# Redesigning a minibinder against a flavodoxin-like protein

The target was a flavodoxin-like fold domain-containing protein from Bacillales.

Target sequence: MNMAKVLYITAHPHDETVSYSMATAKAFIESYKEANPSDEVVHIDLYKENIPHIDADVFAGWGKLQSGAGFDTLSAEEQAKVARLNELSDQFVSADKYVFVSPLWNFSFPPVLKAYIDSVAVAGKTFKYTEQGPVGLLTDKKKLSHPSTWRILL

Starting binder sequence: SDEVFARVFRWKDKEGNPITAVILMDPEGDIIIFIFRRKKDDKDKKKRTVTIRMDGEEFEIEV

The two are predicted to dock like this:
Amino acid sequence: MNMAKVLYITAHPHDETVSYSMATAKAFIESYKEANPSDEVVHIDLYKENIPHIDADVFAGWGKLQSGAGFDTLSAEEQAKVARLNELSDQFVSADKYVFVSPLWNFSFPPVLKAYIDSVAVAGKTFKYTEQGPVGLLTDKKKLSHPSTWRILL
Amino acid sequence: SDEVFARVFRWKDKEGNPITAVILMDPEGDIIIFIFRRKKDDKDKKKRTVTIRMDGEEFEIEV
Repeated sequence: MNMAKVLYITAHPHDETVSYSMATAKAFIESYKEANPSDEVVHIDLYKENIPHIDADVFAGWGKLQSGAGFDTLSAEEQAKVARLNELSDQFVSADKYVFVSPLWNFSFPPVLKAYIDSVAVAGKTFKYTEQGPVGLLTDKKKLSHPSTWRILL
Repeated sequence: SDEVFARVFRWKDKEGNPITAVILMDPEGDIIIFIFRRKKDDKDKKKRTVTIRMDGEEFEIEV
């Protein structure tokens, strides 16, 4: 049974009534669901989700775990952030398809999308697939700037 | 009449599964990125396409 999991990841402060890209993506997701009724589509709205930054608590929690400490020995804040980062990365690797919607500000993504990409680009968990897969495409400016099929779609 | 720009990248993962990425940019500079992987042992031999309509233009994407 070929049931796919699709992550619909939005990093846009406006909804589909204001943003063309949000409206387009919503229409695509609705059409996708109609054509693929057995597939799972999970919407991750980055402006509504808890997306931890990689900060001192995260480094401290990871450092303790790397030295052999049990998860239960981490501080409450370290536990919450590390657990949430694990949830995000596990969710990301479990999917087959990804749809990202984002404005581009100052030739870069909004901070919340960067935080999400940092969460899912955890070493040893996603990097084997992201270097030549979804996250690698999002983080490699050469691939995003490469001219390819622009004229065909005009 | 505003323009929509699109770029298509195609490659294979380490297991040989085809991956297609389509990047669309709307007139406001917003980006939509579609990334699809097709597994090699998919017994569904029928080609699957999805249609995206953006600013009066239609894009057909093989998934």

All structures and outcomes described here were predicted by computation, and none was tested by experiment.

## The first and third strands

Step 1 changed Arg7 to Met and Phe9 to Met in the binder's first strand. In the starting design, which served as the initial reference, Arg7 lay against target Trp150, and Phe9 against target Leu137 and Lys143. With these changes introduced, binding was predicted to weaken. The variant could not be placed reliably on the target. Flexible methionines may have been poor substitutes for flat guanidinium and phenyl groups, but the two effects could not be separated.

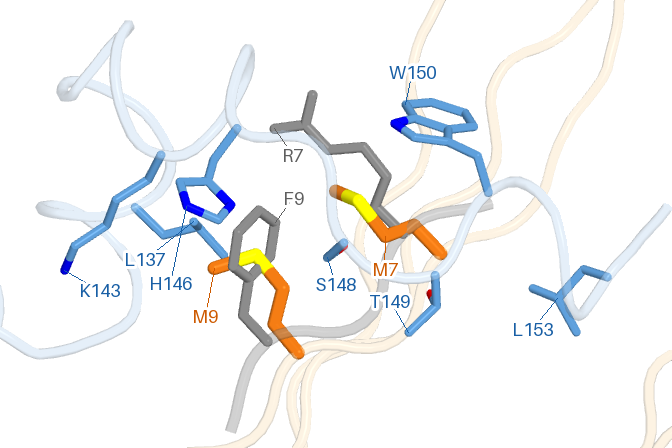
Arg7 to Met and Phe9 to Met, overlaid on the reference pose near target Leu137, Lys143 and Trp150, with old side chains gray, new ones orange and target residues blue. In every panel, a dashed line is a polar contact in that particular model; a bond that most other predictions lack is treated as absent in the text.

Step 2 changed Ile31 to Pro in the third strand. The isoleucine shared a backbone hydrogen bond with target Ser102 and touched Leu104. The complex was predicted to form far less readily after this change, and no dependable arrangement emerged. Proline lacks an amide hydrogen and restricts the backbone, so it probably disrupted the pairing between binder and target strands.

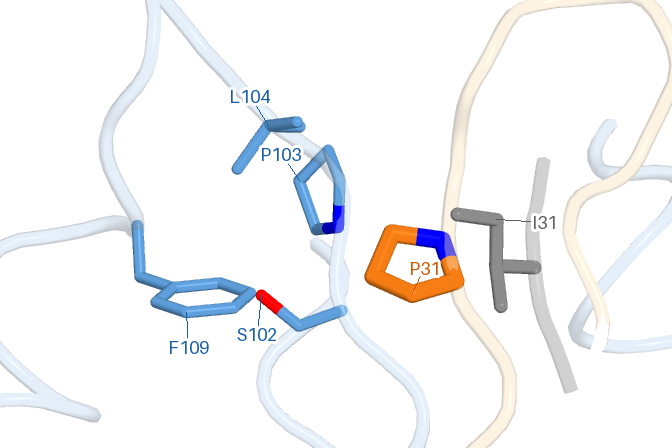
Ile31 to Pro, beside target Ser102, Pro103, Leu104 and Phe109.

Step 3 changed Phe5 to Leu, removing a first-strand ring that rested on target Trp150. In this variant, the binder's predicted hold was about the same, and the reference was retained. Leu5 found no steady partner. The binder shifted, bringing its Ile19 against target Leu154 while its Trp11 left target Gln132 and Gly133. The ring at position 5 therefore seemed dispensable.

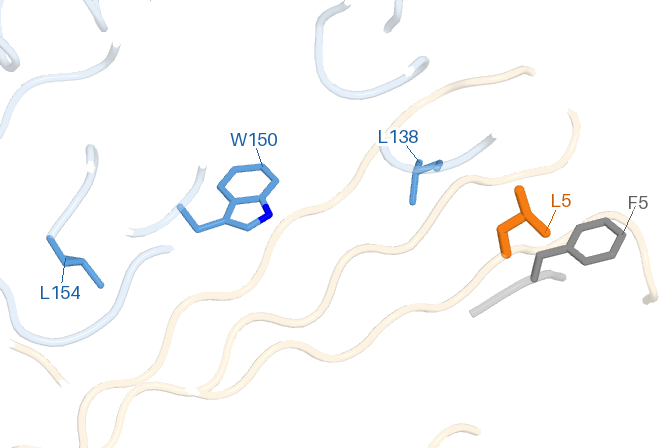
Phe5 to Leu, with target Leu138, Trp150 and Leu154.

Step 4 changed Phe5 to Val and Arg7 to Ile, replacing two neighbors of target Trp150. The computed result was a regression from the reference. The binder adopted a different pose, with Ile7 against target Leu138 and Val5 making no lasting contact. Both new residues generally suit strands, but together they may have lacked the reach to preserve the original packing.

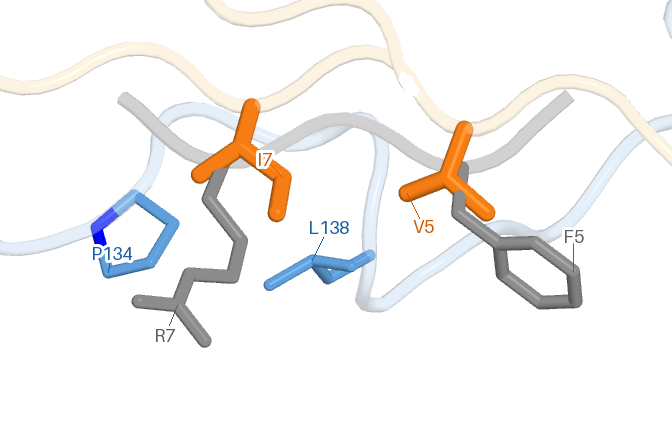
Phe5 to Val and Arg7 to Ile near target Pro134 and Leu138, with the old binder overlaid on the new pose.

Step 5 changed Ile33 to Asn in the third strand. Ile33 paired with the backbone of target Phe100 and nestled against both that residue and Leu138. With asparagine in place, the target was predicted to be engaged far worse than by the reference. No trustworthy pose was obtained. A likely cause was the cost of burying a polar amide among hydrophobic side chains that could not replace its hydrogen bonds to water.

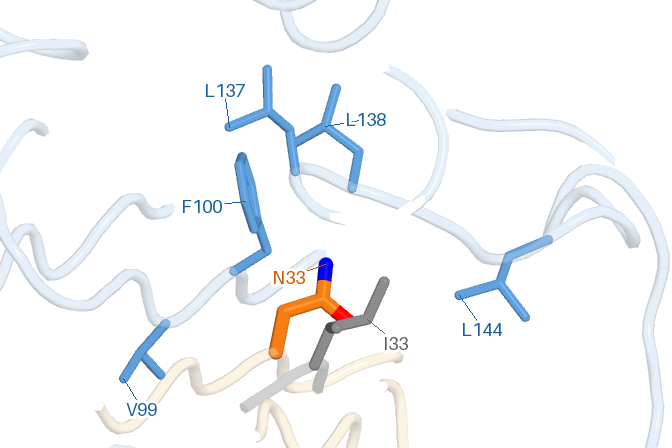
Ile33 to Asn, among target Phe100, Leu137, Leu138 and Leu144.

Step 6 changed Arg7 to Pro, again replacing the side chain that lay along target Trp150. Once proline was introduced, binding was expected to weaken, and the binder's placement became uncertain. Proline may have distorted the first strand. However, the variants carrying methionine or isoleucine here had also fared worse, albeit alongside other changes, so losing arginine itself may have mattered.

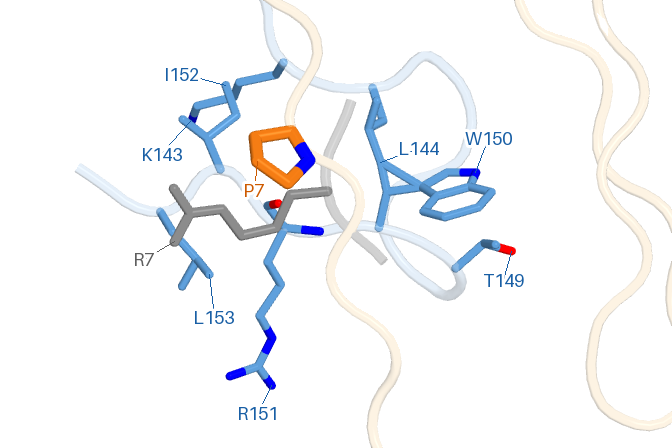
Arg7 to Pro, near target Lys143, Leu144 and Trp150.

## The helix around target Phe28

Step 7 changed Phe36 to Tyr, adding a hydroxyl to a third-strand ring that touched target Phe28 and Lys97. The altered binder was predicted to form its complex less readily. Tyr36 kept the contact with Lys97 but lost Phe28, and new contacts elsewhere, including a hydrogen bond from binder Arg48 to the backbone of target Ala35, did not compensate. The site probably accommodated the added bulk or polarity poorly.

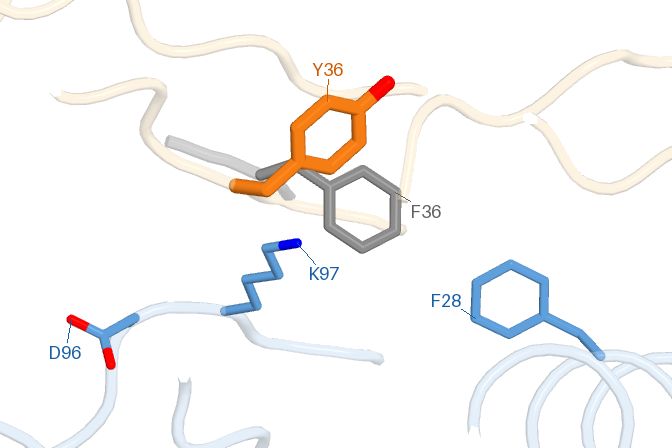
Phe36 to Tyr, with target Phe28, Asp96 and Lys97.

Step 8 changed Val50 to Ile in the fourth strand, where valine touched only target Phe28. The modelled hold of this variant was far stronger, and it became the reference. Ile50 reached target Ser31 and Tyr32 as well as Phe28. Binder Arg37 also gained a salt bridge to target Asp96 and a backbone hydrogen bond to Lys97, although binder Asp30 lost contacts with target Ser19 and Ser21. The extra carbon apparently filled space along the helix while preserving the branched shape that suits a strand.

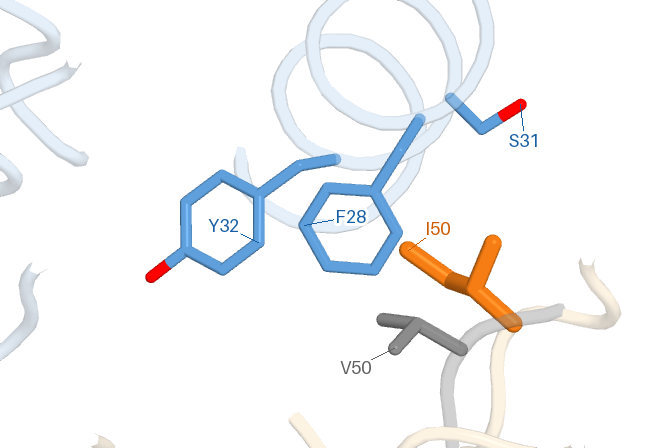
Val50 to Ile, facing target Phe28, Ser31 and Tyr32.

## The paired strand and its flanks

Step 9 changed Lys14 to Glu in a binder loop, where the lysine sat close to the like charge of target Lys128. The prediction showed essentially no difference from the reference, and the change was not kept. Glu14 touched Lys128, and binder Arg37 gained a hydrogen bond to target Tyr129. Reversing the charge may have counted for little because water screens interactions between exposed side chains.

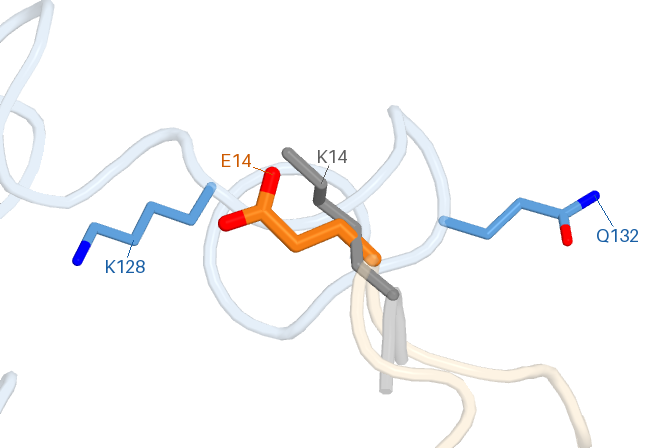
Lys14 to Glu, near target Lys128 and Gln132.

Step 10 changed Phe9 to His and Ile31 to Lys. In the reference, Phe9 only grazed target Leu137, whereas Ile31 paired with target Ser102 and lay against Leu104 and Phe109. With both changes in place, predicted engagement of the target was far worse. No reliable pose remained. Putting a charge among the hydrophobic neighbors of position 31 was the more plausible cause, although the histidine could have contributed.

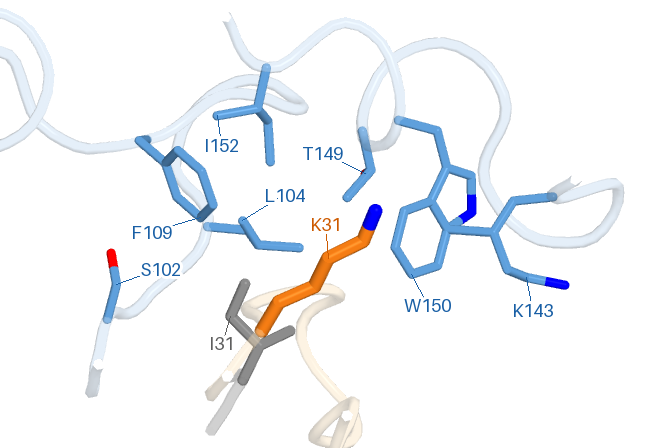
Ile31 to Lys, overlaid on the reference pose near target Ser102, Leu104 and Phe109.

Step 11 changed Arg37 to Lys and Ile50 to Ala. Arg37 tied the third strand to target Asp96 and Lys97, while Ile50 covered target Phe28, Ser31 and Tyr32. Introducing the pair was predicted to weaken binding greatly. In a shifted pose, Lys37 kept the backbone pairing with Asp96 and formed hydrogen bonds to target Val93, Ala95 and Tyr98, but made no salt bridge. Ala50 left the helix and merely brushed target Ile152 and Leu153. Lost packing at position 50 would agree with step 8, although neither change was tested alone.

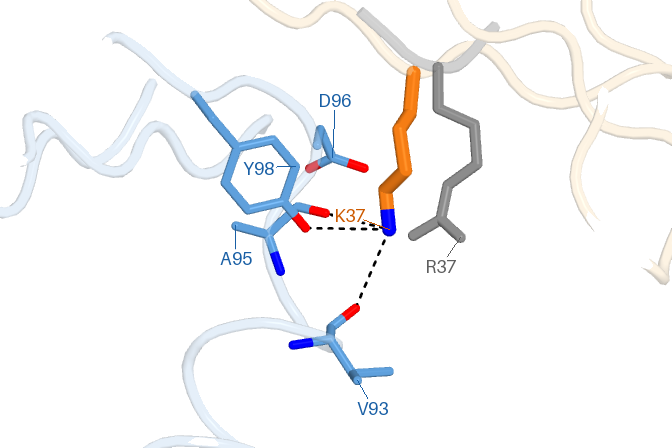
Arg37 to Lys near target Val93, Ala95, Asp96 and Tyr98, with the old binder overlaid on the new pose.

Step 12 changed Trp11 to Ile in the first strand. The tryptophan lay against target Gln132 and Gly133 and formed a hydrogen bond to the Gln132 backbone. After this change, the complex was expected to form less readily. Ile11 made no persistent contact, and binder Ile23 lost its contact with target Trp150. The smaller side chain presumably could replace neither the reach of the indole ring nor its hydrogen bond donor.

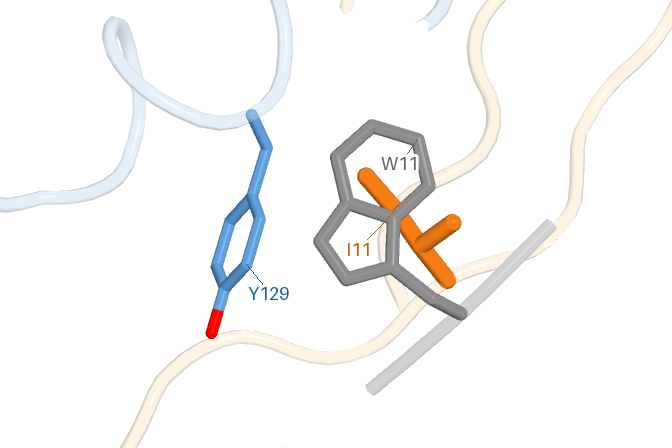
Trp11 to Ile near target Tyr129, with the old binder overlaid on the new pose.

Step 13 changed Arg37 to Tyr. The arginine met target Asp96 through both backbone pairing and a salt bridge, and also made a backbone hydrogen bond to Lys97. In the tyrosine variant, the computed hold was far weaker, with no well-defined placement on the target. A rigid, neutral ring may have fitted poorly where a long, flexible cation had met an acidic residue.

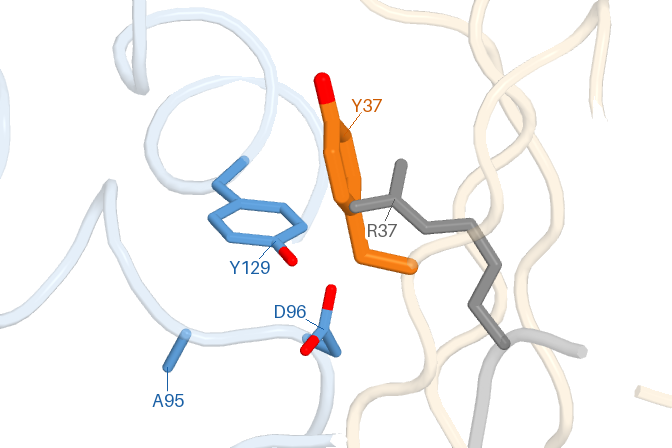
Arg37 to Tyr, with target Ala95, Asp96 and Tyr129.

Step 14 changed Phe5 to Met and Val63 to Ile. Phe5 rested on target Trp150, and Val63, at the binder's C terminus, on target Phe28 and Tyr32. The predicted result was a large regression from the reference. Met5 only skimmed target Arg151, Ile63 had no stable partner, and a shift in pose cost binder Arg37 its salt bridge. The earlier tolerance of leucine at position 5 suggested crowding at position 63, but the paired changes left this unproven.

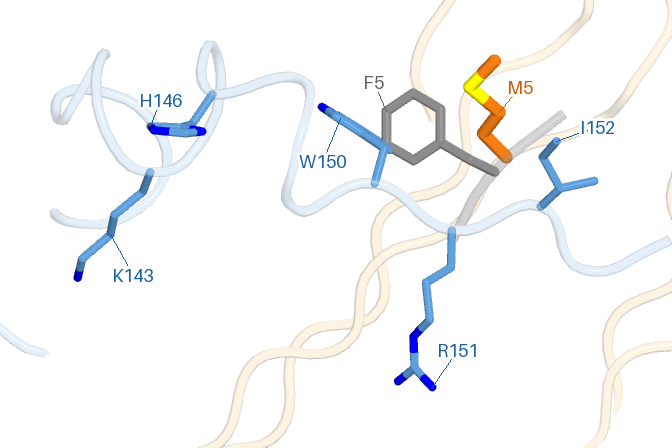
Phe5 to Met, near target His146, Trp150 and Arg151.

## The helix face and the edges of the sheet

Step 15 changed Phe36 to Met. In the reference, this ring touched target Phe28, Tyr32, Lys97 and Val99. With methionine in place, the target was predicted to be engaged better, and this variant, which also carried Ile50, became the reference. Met36 retained only Phe28 and Lys97, but the pose shifted. Binder Asp30 regained target Ser19 and Ser21, and binder Arg37 formed a hydrogen bond to the backbone of target Ala95. Taken with the tyrosine result, this suggested that a slimmer, flexible, nonpolar side chain let the whole strand settle more favorably.

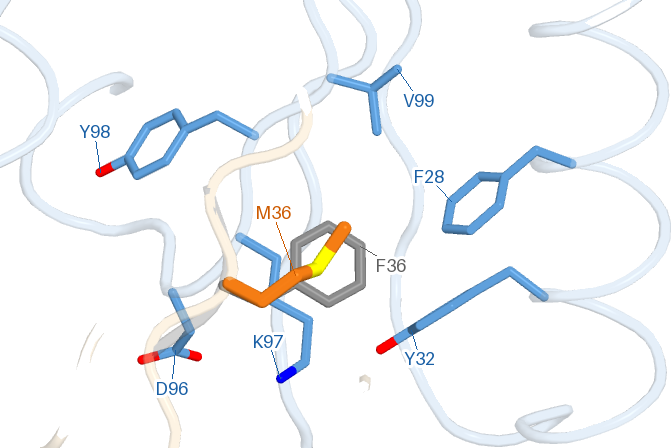
Phe36 to Met, among target Phe28, Tyr32, Lys97 and Val99.

Step 16 changed Phe9 to Met, at a first-strand position that by then had no consistent contact with the target. With this change introduced, binding was predicted to stay about the same, so the reference stood. Met9 likewise found no partner. This hinted that Arg7 had mattered more in step 1, although the surrounding design had since changed.

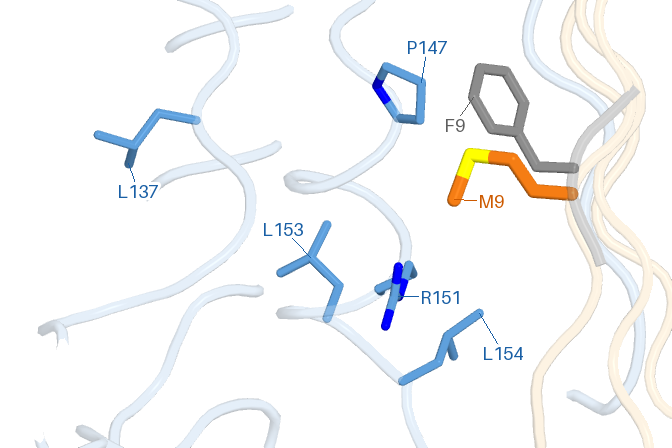
Phe9 to Met, with target Leu137, Arg151 and Leu154.

Step 17 changed Ile61 to Ser in the fifth strand, where isoleucine leaned on target Phe28. The complex was predicted to form far less readily, and the variant could not be positioned with any certainty. A small polar residue probably left a gap in the hydrophobic cluster around Phe28, and may also have destabilized the binder's own strand.

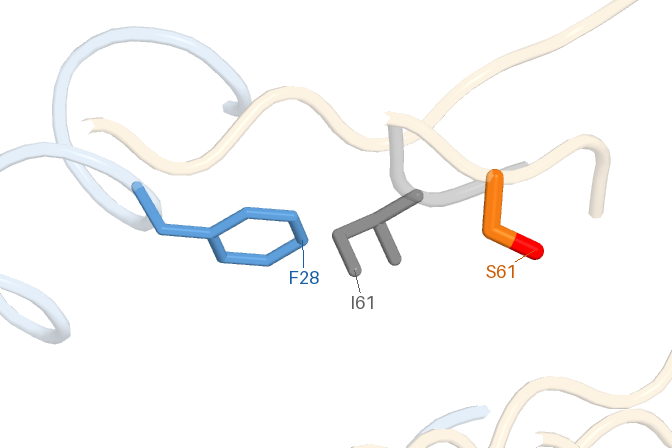
Ile61 to Ser, overlaid on the reference pose beside target Phe28.

Step 18 changed Met54 to Leu and Asp55 to Met. Met54, in the fourth strand, touched target Tyr20 and Thr24, while Asp55, in the adjoining loop, made a backbone hydrogen bond to Tyr20. In this variant the predicted hold was stronger, and both changes were kept. Leu54 retained the same partners, and Met55 packed against Tyr20 in place of the hydrogen bond. As the pose shifted, binder Gly29 paired with the backbone of target Leu104, and binder Arg7 and Trp11 met target Leu144 and Arg151, respectively. Nonpolar cover for Tyr20 and longer strand pairing were plausible reasons, but neither change could be credited alone.

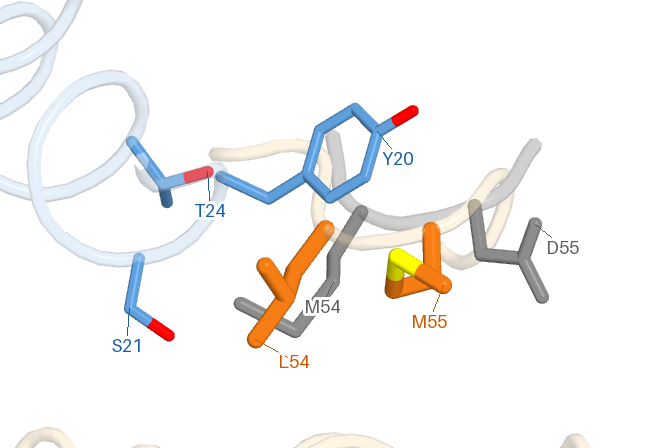
Met54 to Leu and Asp55 to Met, with target Tyr20, Ser21 and Thr24.

## The interface as a whole

The best design carried Val50 to Ile, Phe36 to Met, Met54 to Leu and Asp55 to Met. It was predicted to bind far better than the starting design, and its interface was modelled with confidence.

Final binder sequence: SDEVFARVFRWKDKEGNPITAVILMDPEGDIIIFIMRRKKDDKDKKKRTITIRLMGEEFEIEV

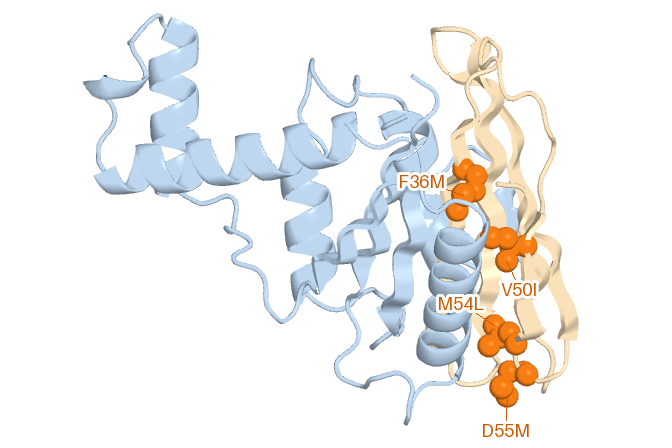
The whole final complex, with the target pale blue, the binder pale orange and side chains that differ from the start shown as orange spheres.

The predictions favored a binder that extended the target's sheet. Binder Gly29, Ile31, Ile33, Ile35 and Arg37 paired through their backbones with target Leu104, Ser102, Phe100, Tyr98 and Asp96, respectively. Along this strand, the preferred side chains were hydrophobic isoleucines at positions 31 and 33 and arginine at 37, although its salt bridge was absent from the final model. Variants with proline or lysine at 31, asparagine at 33 or tyrosine at 37 all fared far worse.

They also favored closely fitted nonpolar cover for the target helix. Binder Phe34, Met36, Ile50, Ile52, Ile61 and Val63 surrounded target Phe28, while binder Leu54 and Met55 covered target Tyr20. Fit appeared to matter more than size, since isoleucine surpassed the smaller valine at 50, yet methionine surpassed both aromatic rings at 36. Small or polar replacements in this cluster were disfavored.

At the margins, leucine at binder position 5, methionine at 9 and glutamate at 14 each made little difference alone, whereas every variant lacking Arg7 or Trp11 lost ground. Overall, the predictions favored keeping those long side chains, leaving the strand pairing intact and refining the hydrophobic fit against the helix.